# Side-chain substitutions in a nanobody directed at a DUF4258 protein

The target is a DUF4258 domain-containing protein from Archangium violaceum. Its binding site consists mainly of an N-terminal loop and the neighbouring helices. Every structure and effect described here is computed, and none rests on a binding measurement.

Target sequence: MSPQPLSEGYSLSQHAQQRMRMRGIPLEAVCAALWYGRVVRTRDAEFYVIGHQEIRRYAHEGIDLTAYEGVHVVCTDEGHILTVYRNRDLSHLRPRRYRSHWHHRGQR

Starting nanobody: QVQLVESGGGLVQAGGSLRLSCAASGFTDDTLWDAWYRQAPGKEREWVAAIIAFIGPAKYADSVKGRFTISRDNAKNTVYLQMNSLKPEDTAVYYCYVMNNPTYWGQGTQVTVSA

Co-folded model of the target and the binder:
């Protein structure tokens, strides 16, 4: 199950917007990854990724994600989108032990 | 320039209903991700409901499922939040939100639910 939207919402950095234009990734693909993507957390960022698993899972619910296969949205735990790209080879997303972003963010 | 203007807030008794509106102007295309957030006094802002045009059903926070309905009128470029069976716990400032860059927030509209 995808995480609920963050309390600050999501925003695209200028770098992410530039990458979307350069790579031909529309805003709808970004939205789909944030809603339905698996979350892979690293030390510095959260990755929202649509792969075959997400496509199959949501197809059972009548939601067609096939156009978004391989979309990666990289953002901070506060919802600031750092970059966006597409790569259908997900082997590079080997698990890492970065789960610290679940702690309460009200400590600042 | 882009503007989001909320309306429809007010004072209502528990069990009552309100409909919030968020009129969007200044966008070159239809908005894709529309959401409502709320912030009660002394609490962090929390997500309430969201809709993504043309993909999947609307999503809701657990605390409002079955009572609130988000909808969009594309002809008016307006997003609504229908709030039924209101509880005092729903008292908050409600903000509409459009994900873009920059992100756009409305000014907020107060909803107060009396016991």
């Amino acid at each position: 199950m995808s995480p609920q939207p963050l309390s600050e919402g999501y925003s695209l950095s200028q770098h992410a917007q530039q990458r979307m234009r350069m790579r031909g990734i529309p805003l709808e693909a970004v939205c789909a990854a944030l809603w339905y993507g698996r979350v892979v957390r690293t030390r510095d960022a959260e990755f929202y990724v649509i792969g075959h698993q997400e496509i199959r899972r949501y197809a059972h619910e009548g939601i067609d994600l096939t156009a978004y296969e391989g979309v990666h949205v990289v953002c901070t735990d506060e919802g600031h989108i750092l970059t966006v790209y597409r790569n259908r080879d997900l082997s590079h997303l080997r698990p890492r032990r970065y789960r610290s972003h679940w702690h309460h963010r009200g400590q600042r | 320039q882009v503007q989001l203007v909320e309306s429809g807030g007010g004072l209502v008794q528990a069990g009552g209903s309100l409909r919030l509106s968020c009129a969007a102007s200044g966008f070159t295309d239809d908005t894709l991700w529309d959401a409502w957030y709320r912030q009660a006094p002394g609490k962090e802002r929390e997500w309430v409901a969201a809709i993504i045009a043309f993909i999947g059903p609307a999503k809701y926070a657990d605390s409002v499922k079955g009572r609130f309905t988000i909808s969009r009128d594309n002809a008016k470029n307006t997003v609504y939040l229908q709030m039924n069976s209101l509880k005092p716990e729903d008292t908050a400032v409600y903000y509409c939100y459009v994900m873009n860059n920059p992100t756009y927030w409305g000014q907020g509209t107060q909803v107060t639910v009396s016991a």

Numbering is sequential along each chain, without an antibody scheme. All substitutions are in the nanobody, and each variant is compared with the template, the best design up to that point.

## Trp33→Ile + Pro57→Ser + Asn101→Trp

Trp33, in the nanobody's first binding loop (CDR1), lies against target Tyr10, Cys31, Leu34 and Trp35. Pro57 in CDR2 grazes target Tyr36 and Ile63, while Asn101 in CDR3 meets target Leu12 and Gln17. With all three replaced, computed binding goes down sharply. No reliable pose emerges, and the responsible substitution cannot be singled out.

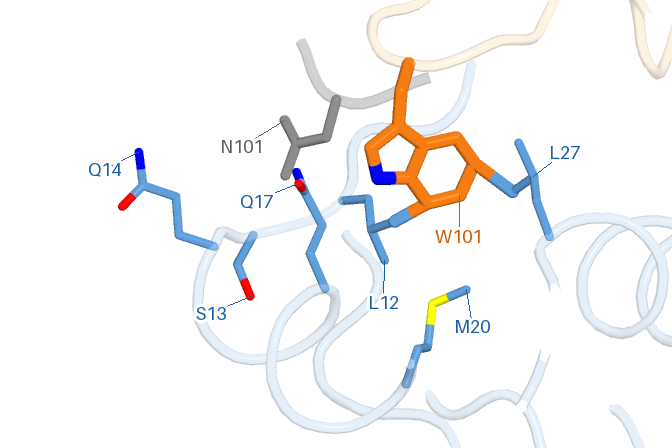
Asn101→Trp is shown near target Leu12 and Gln17, with the old side chain gray, the new one orange and target residues blue. In every panel, a dashed line is a polar contact in that particular model; the description keeps to bonds found in a majority of the models.

## Trp33→Ile + Met99→Phe + Asn101→Trp

The same substitutions at 33 and 101 now accompany phenylalanine in place of CDR3's Met99, which touches target Tyr10 and Leu34. The variant is predicted to bind far worse. Again the complex cannot be modelled with confidence, casting suspicion on the two shared substitutions.

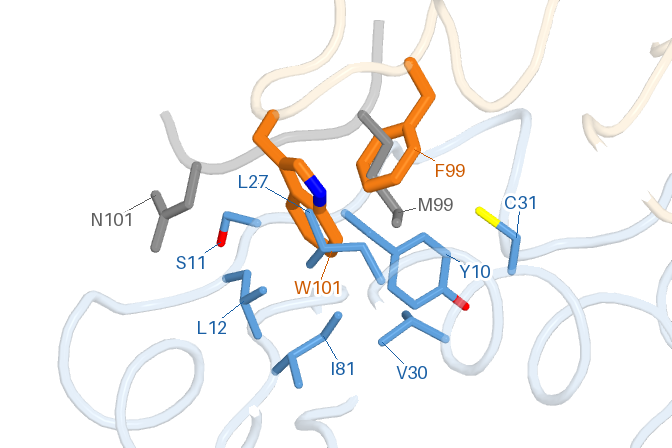
Asn101→Trp + Met99→Phe are shown with target Tyr10, Leu12 and Leu27.

## Trp33→Phe + Ile55→Leu + Asn101→Thr

Trp33 takes a smaller aromatic ring and Asn101 another small polar side chain, while CDR2's Ile55, resting on target Ala32 and Tyr36, becomes leucine. The combination is predicted to be harmless but brings no gain, so the template stays. Phe33 retains target Cys31 and Trp35, Leu55 adds a backbone hydrogen bond to target Tyr36, and Thr101 keeps asparagine's partners. Broadly preserved chemistry probably explains the tolerance.

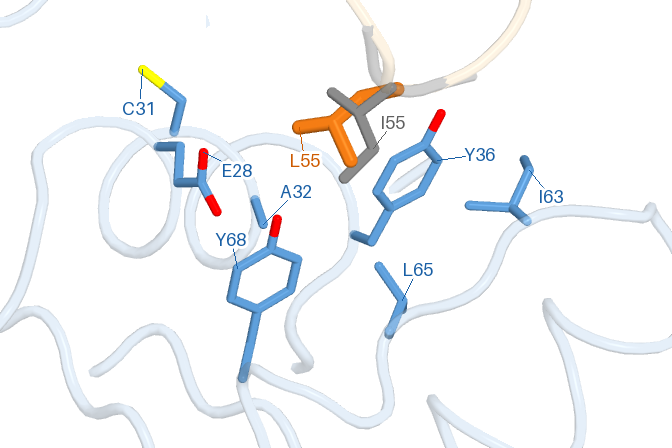
Ile55→Leu is shown beside target Ala32, Tyr36 and Ile63.

## Trp33→Ile

Isoleucine alone replaces the tryptophan that spans target Tyr10, Cys31, Leu34 and Trp35. The result is a large predicted loss, with no dependable pose. This substitution suffices to account for the first two outcomes. Since phenylalanine is tolerated, this hydrophobic patch appears to need a broad aromatic face that a short, branched chain cannot supply.

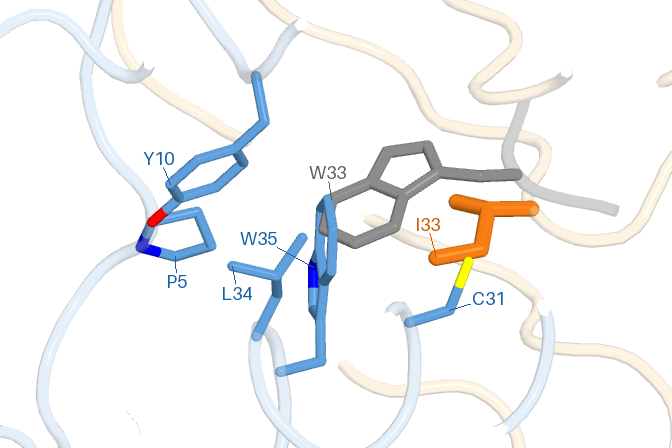
Trp33→Ile is shown among target Tyr10, Cys31, Leu34 and Trp35.

## Ile52→Arg + Gly56→Ser + Asn100→Arg

Arginines replace CDR2's Ile52, which leans on target Trp35, and CDR3's Asn100, which brushes target Leu12 and Leu27. Serine replaces Gly56, at the edge of target Tyr36 and Ile63. Computed binding falls steeply, and the nanobody's placement becomes uncertain. Burying charge against nonpolar residues is one plausible cause, and losing glycine's backbone freedom is another.

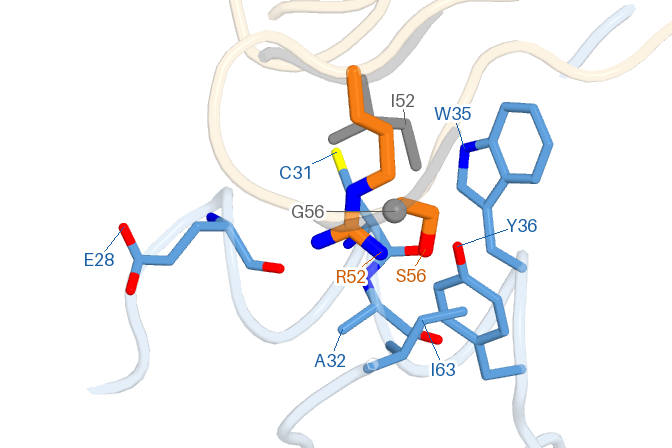
Ile52→Arg + Gly56→Ser are overlaid on the template's pose near target Trp35, Tyr36 and Ile63.

## Gly56→Tyr + Met99→Val + Asn101→Met

The peripheral Gly56 gains a ring, Met99 shortens to valine beside target Tyr10 and Leu34, and Asn101 becomes methionine beside target Leu12 and Gln17. Together these are predicted to be very harmful. Without a trustworthy pose the cause is open, although valine may underfill its space and tyrosine may strain CDR2.

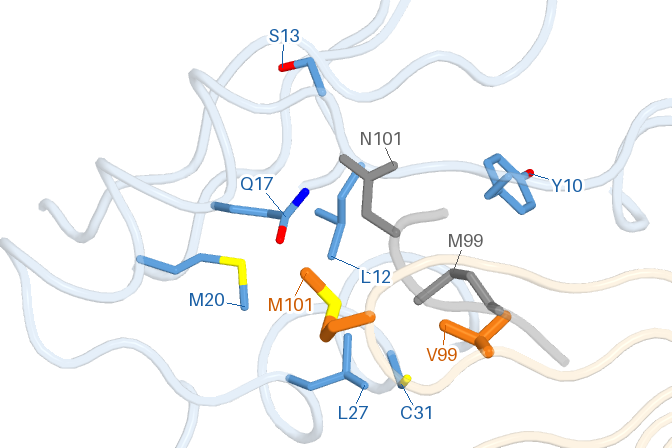
Asn101→Met + Met99→Val are overlaid on the template's pose near target Tyr10, Leu12 and Gln17.

## Met99→Phe

Only Met99, the neighbour of target Tyr10 and Leu34, changes here. The variant is predicted to bind better and becomes the template. Phe99 keeps both partners and adds target Ser11, Leu12, Leu27, Val30, Cys31 and Ile81. Elsewhere, nanobody Ile55 reaches target Ile63, and Asn101 forms a hydrogen bond to target Gln17.

The rigid ring seems to fill a largely hydrophobic pocket that methionine occupies only partly. Its benefit was probably masked earlier by Trp33→Ile.

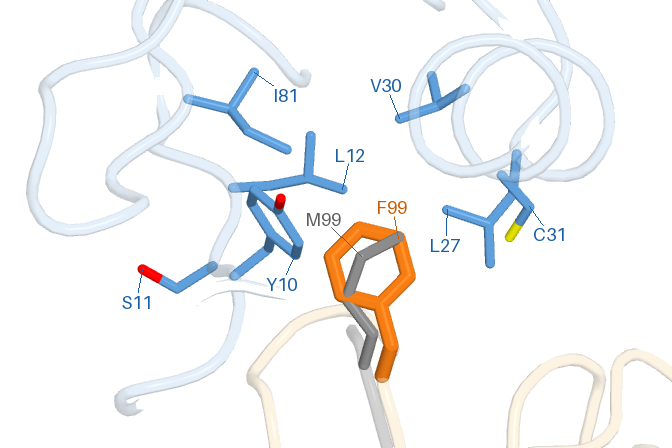
Met99→Phe is shown with target Tyr10, Leu12, Leu27, Val30 and Ile81.

## Thr31→Ile

Isoleucine replaces CDR1's Thr31, which has no persistent contact with the target. Computed binding goes down. Ile31 finds no steady partner either. Nanobody Trp47 gains contact with target Trp35, but Lys59 loses its hydrogen bond to that residue's backbone, and Phe99 parts from target Leu34. An indirect effect through loop shape is possible.

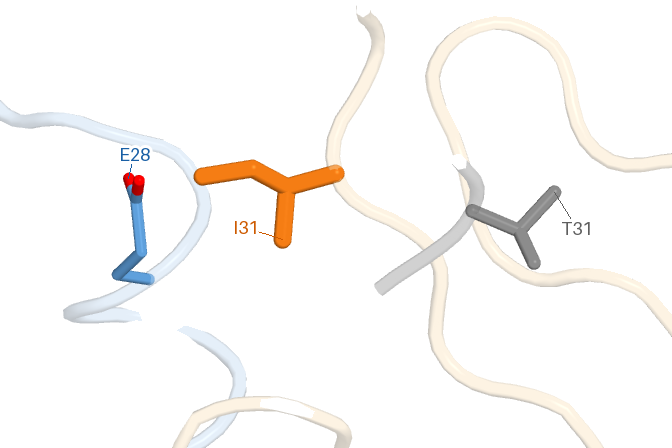
Thr31→Ile is shown near target Glu28, with the template overlaid on the variant's pose.

## Ile51→Ala + Asn100→His + Asn101→Tyr

CDR2's Ile51, which lacks a steady target contact, shrinks to alanine. Rings replace Asn100, just touching target Leu27, and Asn101, which contacts target Leu12 and hydrogen-bonds to Gln17. The outcome is a predicted gain, and all three enter the template.

Tyr101 gives up the hydrogen bond but covers target Leu12, Gln17, Met20 and Leu27. His100 settles on target Leu27, Ala51 skims target Trp35, and Ile55 leaves target Tyr36. Broader CDR3 packing is a likely reason, though no substitution is isolated.

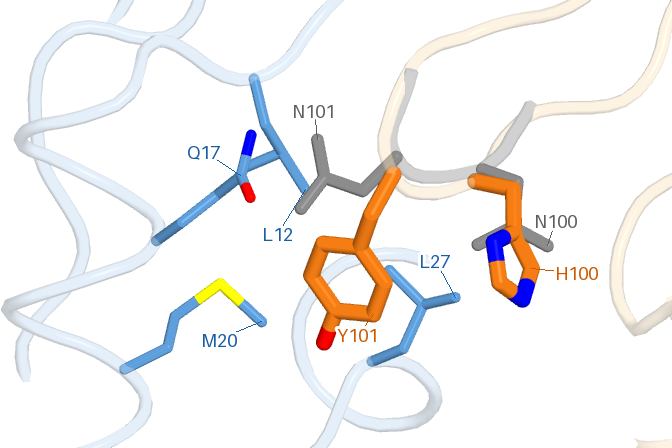
Asn101→Tyr + Asn100→His are shown with target Leu12, Gln17, Met20 and Leu27.

## Ile52→Leu + His100→Thr

Ile52, against target Trp35, becomes its isomer leucine, and His100, against target Leu27, becomes threonine. Computed binding goes up, and both are carried forward. Leu52 touches target Cys31 as well as Trp35, whereas Thr100 only grazes target Leu12 and Leu27. Nanobody Tyr101 trades target Met20 and Leu27 for Gln14. Leucine's branching may fit the helix better, or the smaller threonine may let CDR3 resettle.

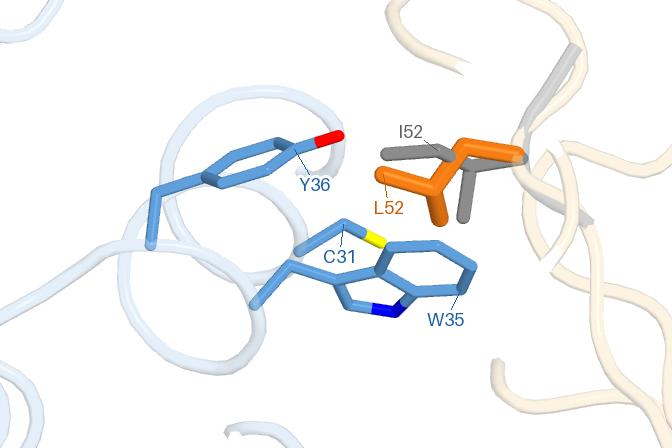
Ile52→Leu is shown beside target Cys31, Trp35 and Tyr36.

## Thr31→Ile + Tyr101→Trp

Isoleucine again replaces the non-contacting Thr31, while tryptophan replaces Tyr101, which lies along target Leu12, Ser13, Gln14 and Gln17. This variant is predicted to bind worse. Trp101 hydrogen-bonds to target Gln17 but loses Ser13 and Gln14, and nanobody Phe99 loses target Leu12. Because Thr31→Ile is unfavorable alone, tryptophan's share is unclear.

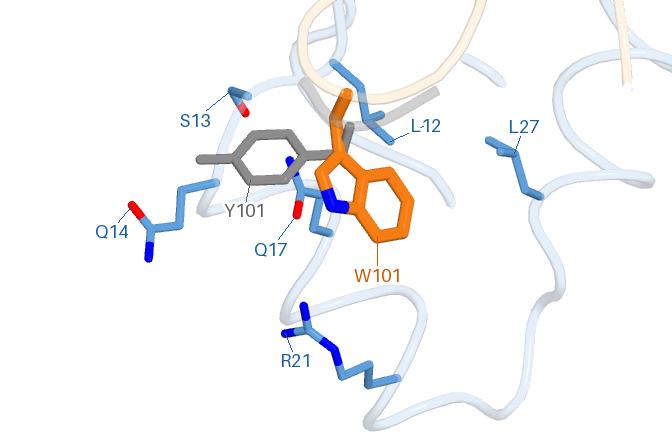
Tyr101→Trp is shown with target Leu12, Ser13, Gln14 and Gln17.

## Pro57→Ser + Tyr97→Phe + Thr103→Ile

In CDR3, Tyr97 and Thr103 both hydrogen-bond to the backbone of target Tyr10, and Tyr97 also covers target Gly9. Both lose their hydroxyls, while the lightly contacting Pro57 becomes serine. A large predicted loss follows, leaving no credible pose. The hydroxyls probably anchor the target's N-terminal loop, although the loss of proline may contribute.

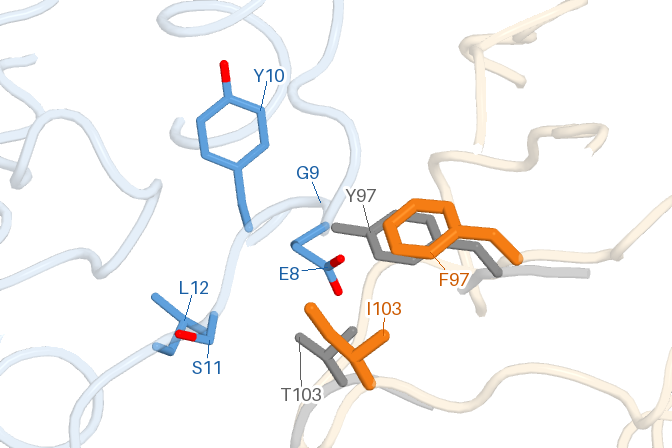
Thr103→Ile + Tyr97→Phe are shown beside target Gly9, Tyr10 and Ser11.

## Thr31→Ile + Trp33→Ile + Pro57→Ser

Isoleucines replace Thr31 and Trp33, the latter now touching target Pro3 besides its original partners. Serine replaces Pro57 at the fringe of target Trp35, Tyr36 and Ile63. The variant is predicted to bind much worse. Ile33 holds only target Cys31 and Trp35, and nanobody Leu52 and Phe54 both lose target Cys31. New contacts, including a hydrogen bond from Ser57 to target Trp35, apparently cannot make up for the missing ring.

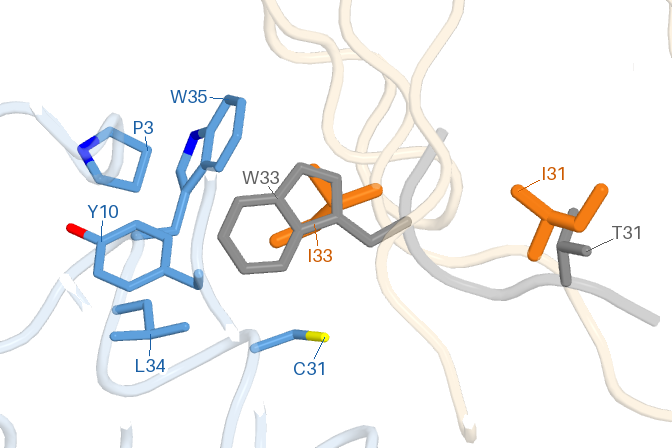
Trp33→Ile + Thr31→Ile are shown with target Pro3, Tyr10, Cys31 and Trp35.

## Phe54→Ile + Gly56→Gln + Tyr101→Arg

Two rings are replaced: CDR2's Phe54, on target Glu28, Cys31 and Tyr68, and Tyr101, on target Leu12 through Gln14 and Gln17. The marginal Gly56 becomes glutamine. Computed binding goes down by a wide margin. Ile54 scarcely reaches target Tyr68, Arg101 keeps only target Leu12 and Gln17, and Gln56 stays peripheral. Reduced aromatic packing is a likely cause, possibly compounded by the loss of glycine.

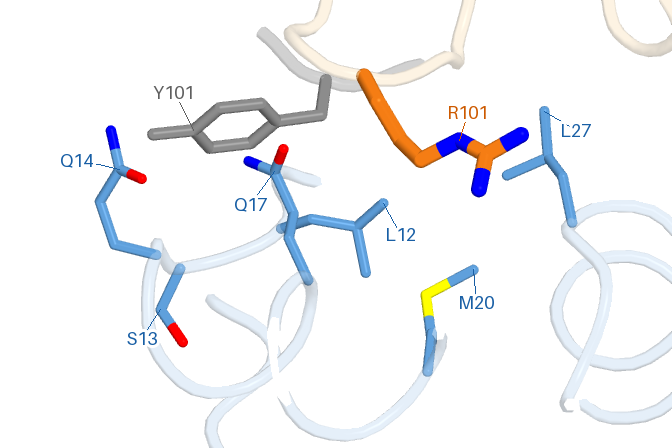
Tyr101→Arg is shown near target Leu12, Ser13, Gln14 and Gln17.

## Pro57→Leu + Thr103→Ala

Leucine replaces Pro57, which skims target Trp35, Tyr36 and Ile63, and alanine replaces Thr103, bonded to the backbone of target Tyr10. The pair is predicted to be strongly harmful, and no reliable complex is obtained. Alanine cannot form a side-chain hydrogen bond, and leucine lacks proline's backbone constraint, so either may be responsible.

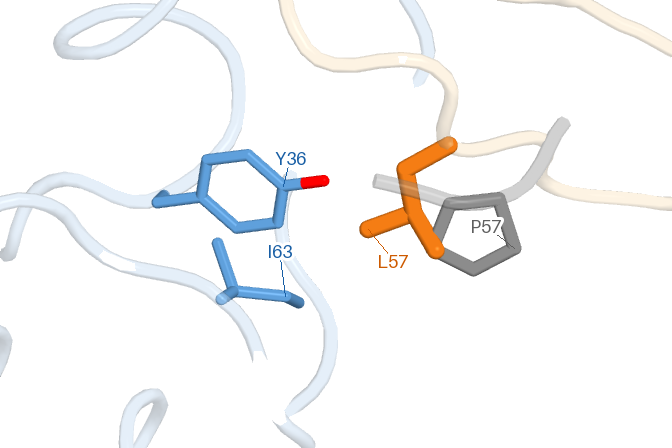
Pro57→Leu is shown beside target Tyr36 and Ile63.

## Leu32→Ser

Serine replaces CDR1's Leu32, which rests on target Leu27 and Glu28. This single substitution brings a large predicted loss. Ser32 makes no lasting contact, presumably being too short and polar to cover this part of the helix.

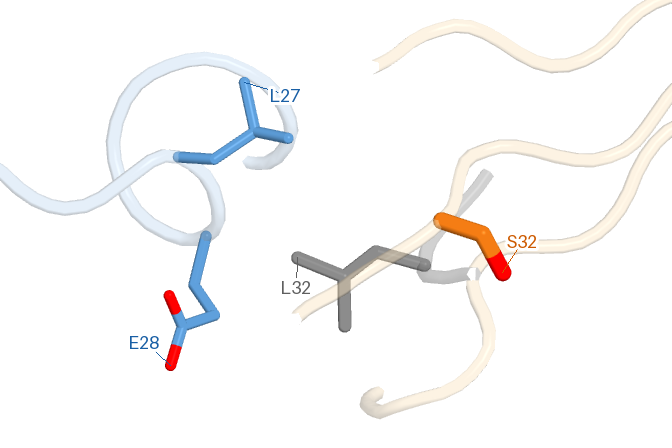
Leu32→Ser is shown with target Leu27 and Glu28.

## Ile51→Ala + Ile52→Leu + Met99→Phe + Asn100→Thr + Asn101→Tyr

The best design overall carries these five substitutions and is predicted to bind far better than the starting nanobody, with a confidently modelled interface.

Final nanobody: QVQLVESGGGLVQAGGSLRLSCAASGFTDDTLWDAWYRQAPGKEREWVAAALAFIGPAKYADSVKGRFTISRDNAKNTVYLQMNSLKPEDTAVYYCYVFTYPTYWGQGTQVTVSA

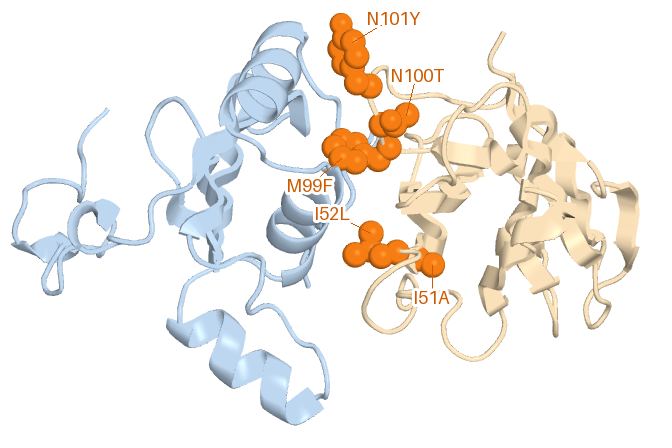
The final complex is shown with the target pale blue, the nanobody pale orange and the side chains that differ from the start as orange spheres.

The predictions favor a binder with an aromatic core: phenylalanine at 99 in the pocket around target Tyr10, Leu12, Val30 and Ile81, and tryptophan, or perhaps phenylalanine, at 33 against target Cys31 and Trp35. Leucine at 32 extends this hydrophobic surface over target Leu27. Single substitutions support all three positions.

Combined substitutions suggest, less firmly, an aliphatic residue at 52, phenylalanine at 54, tyrosine at 101, and hydroxyls at 97 and 103 for the backbone of target Tyr10. The model also includes untested contacts from nanobody Arg45, salt-bridged to target Glu8, Trp47 on target Pro5, and Lys59 on target Trp35.

The predictions disfavor isoleucine at 31 or 33 and serine at 32. Arginine beside the hydrophobic patches and replacement of Gly56 or Pro57 also warrant caution, since every such variant shows a large predicted loss, though always alongside other substitutions.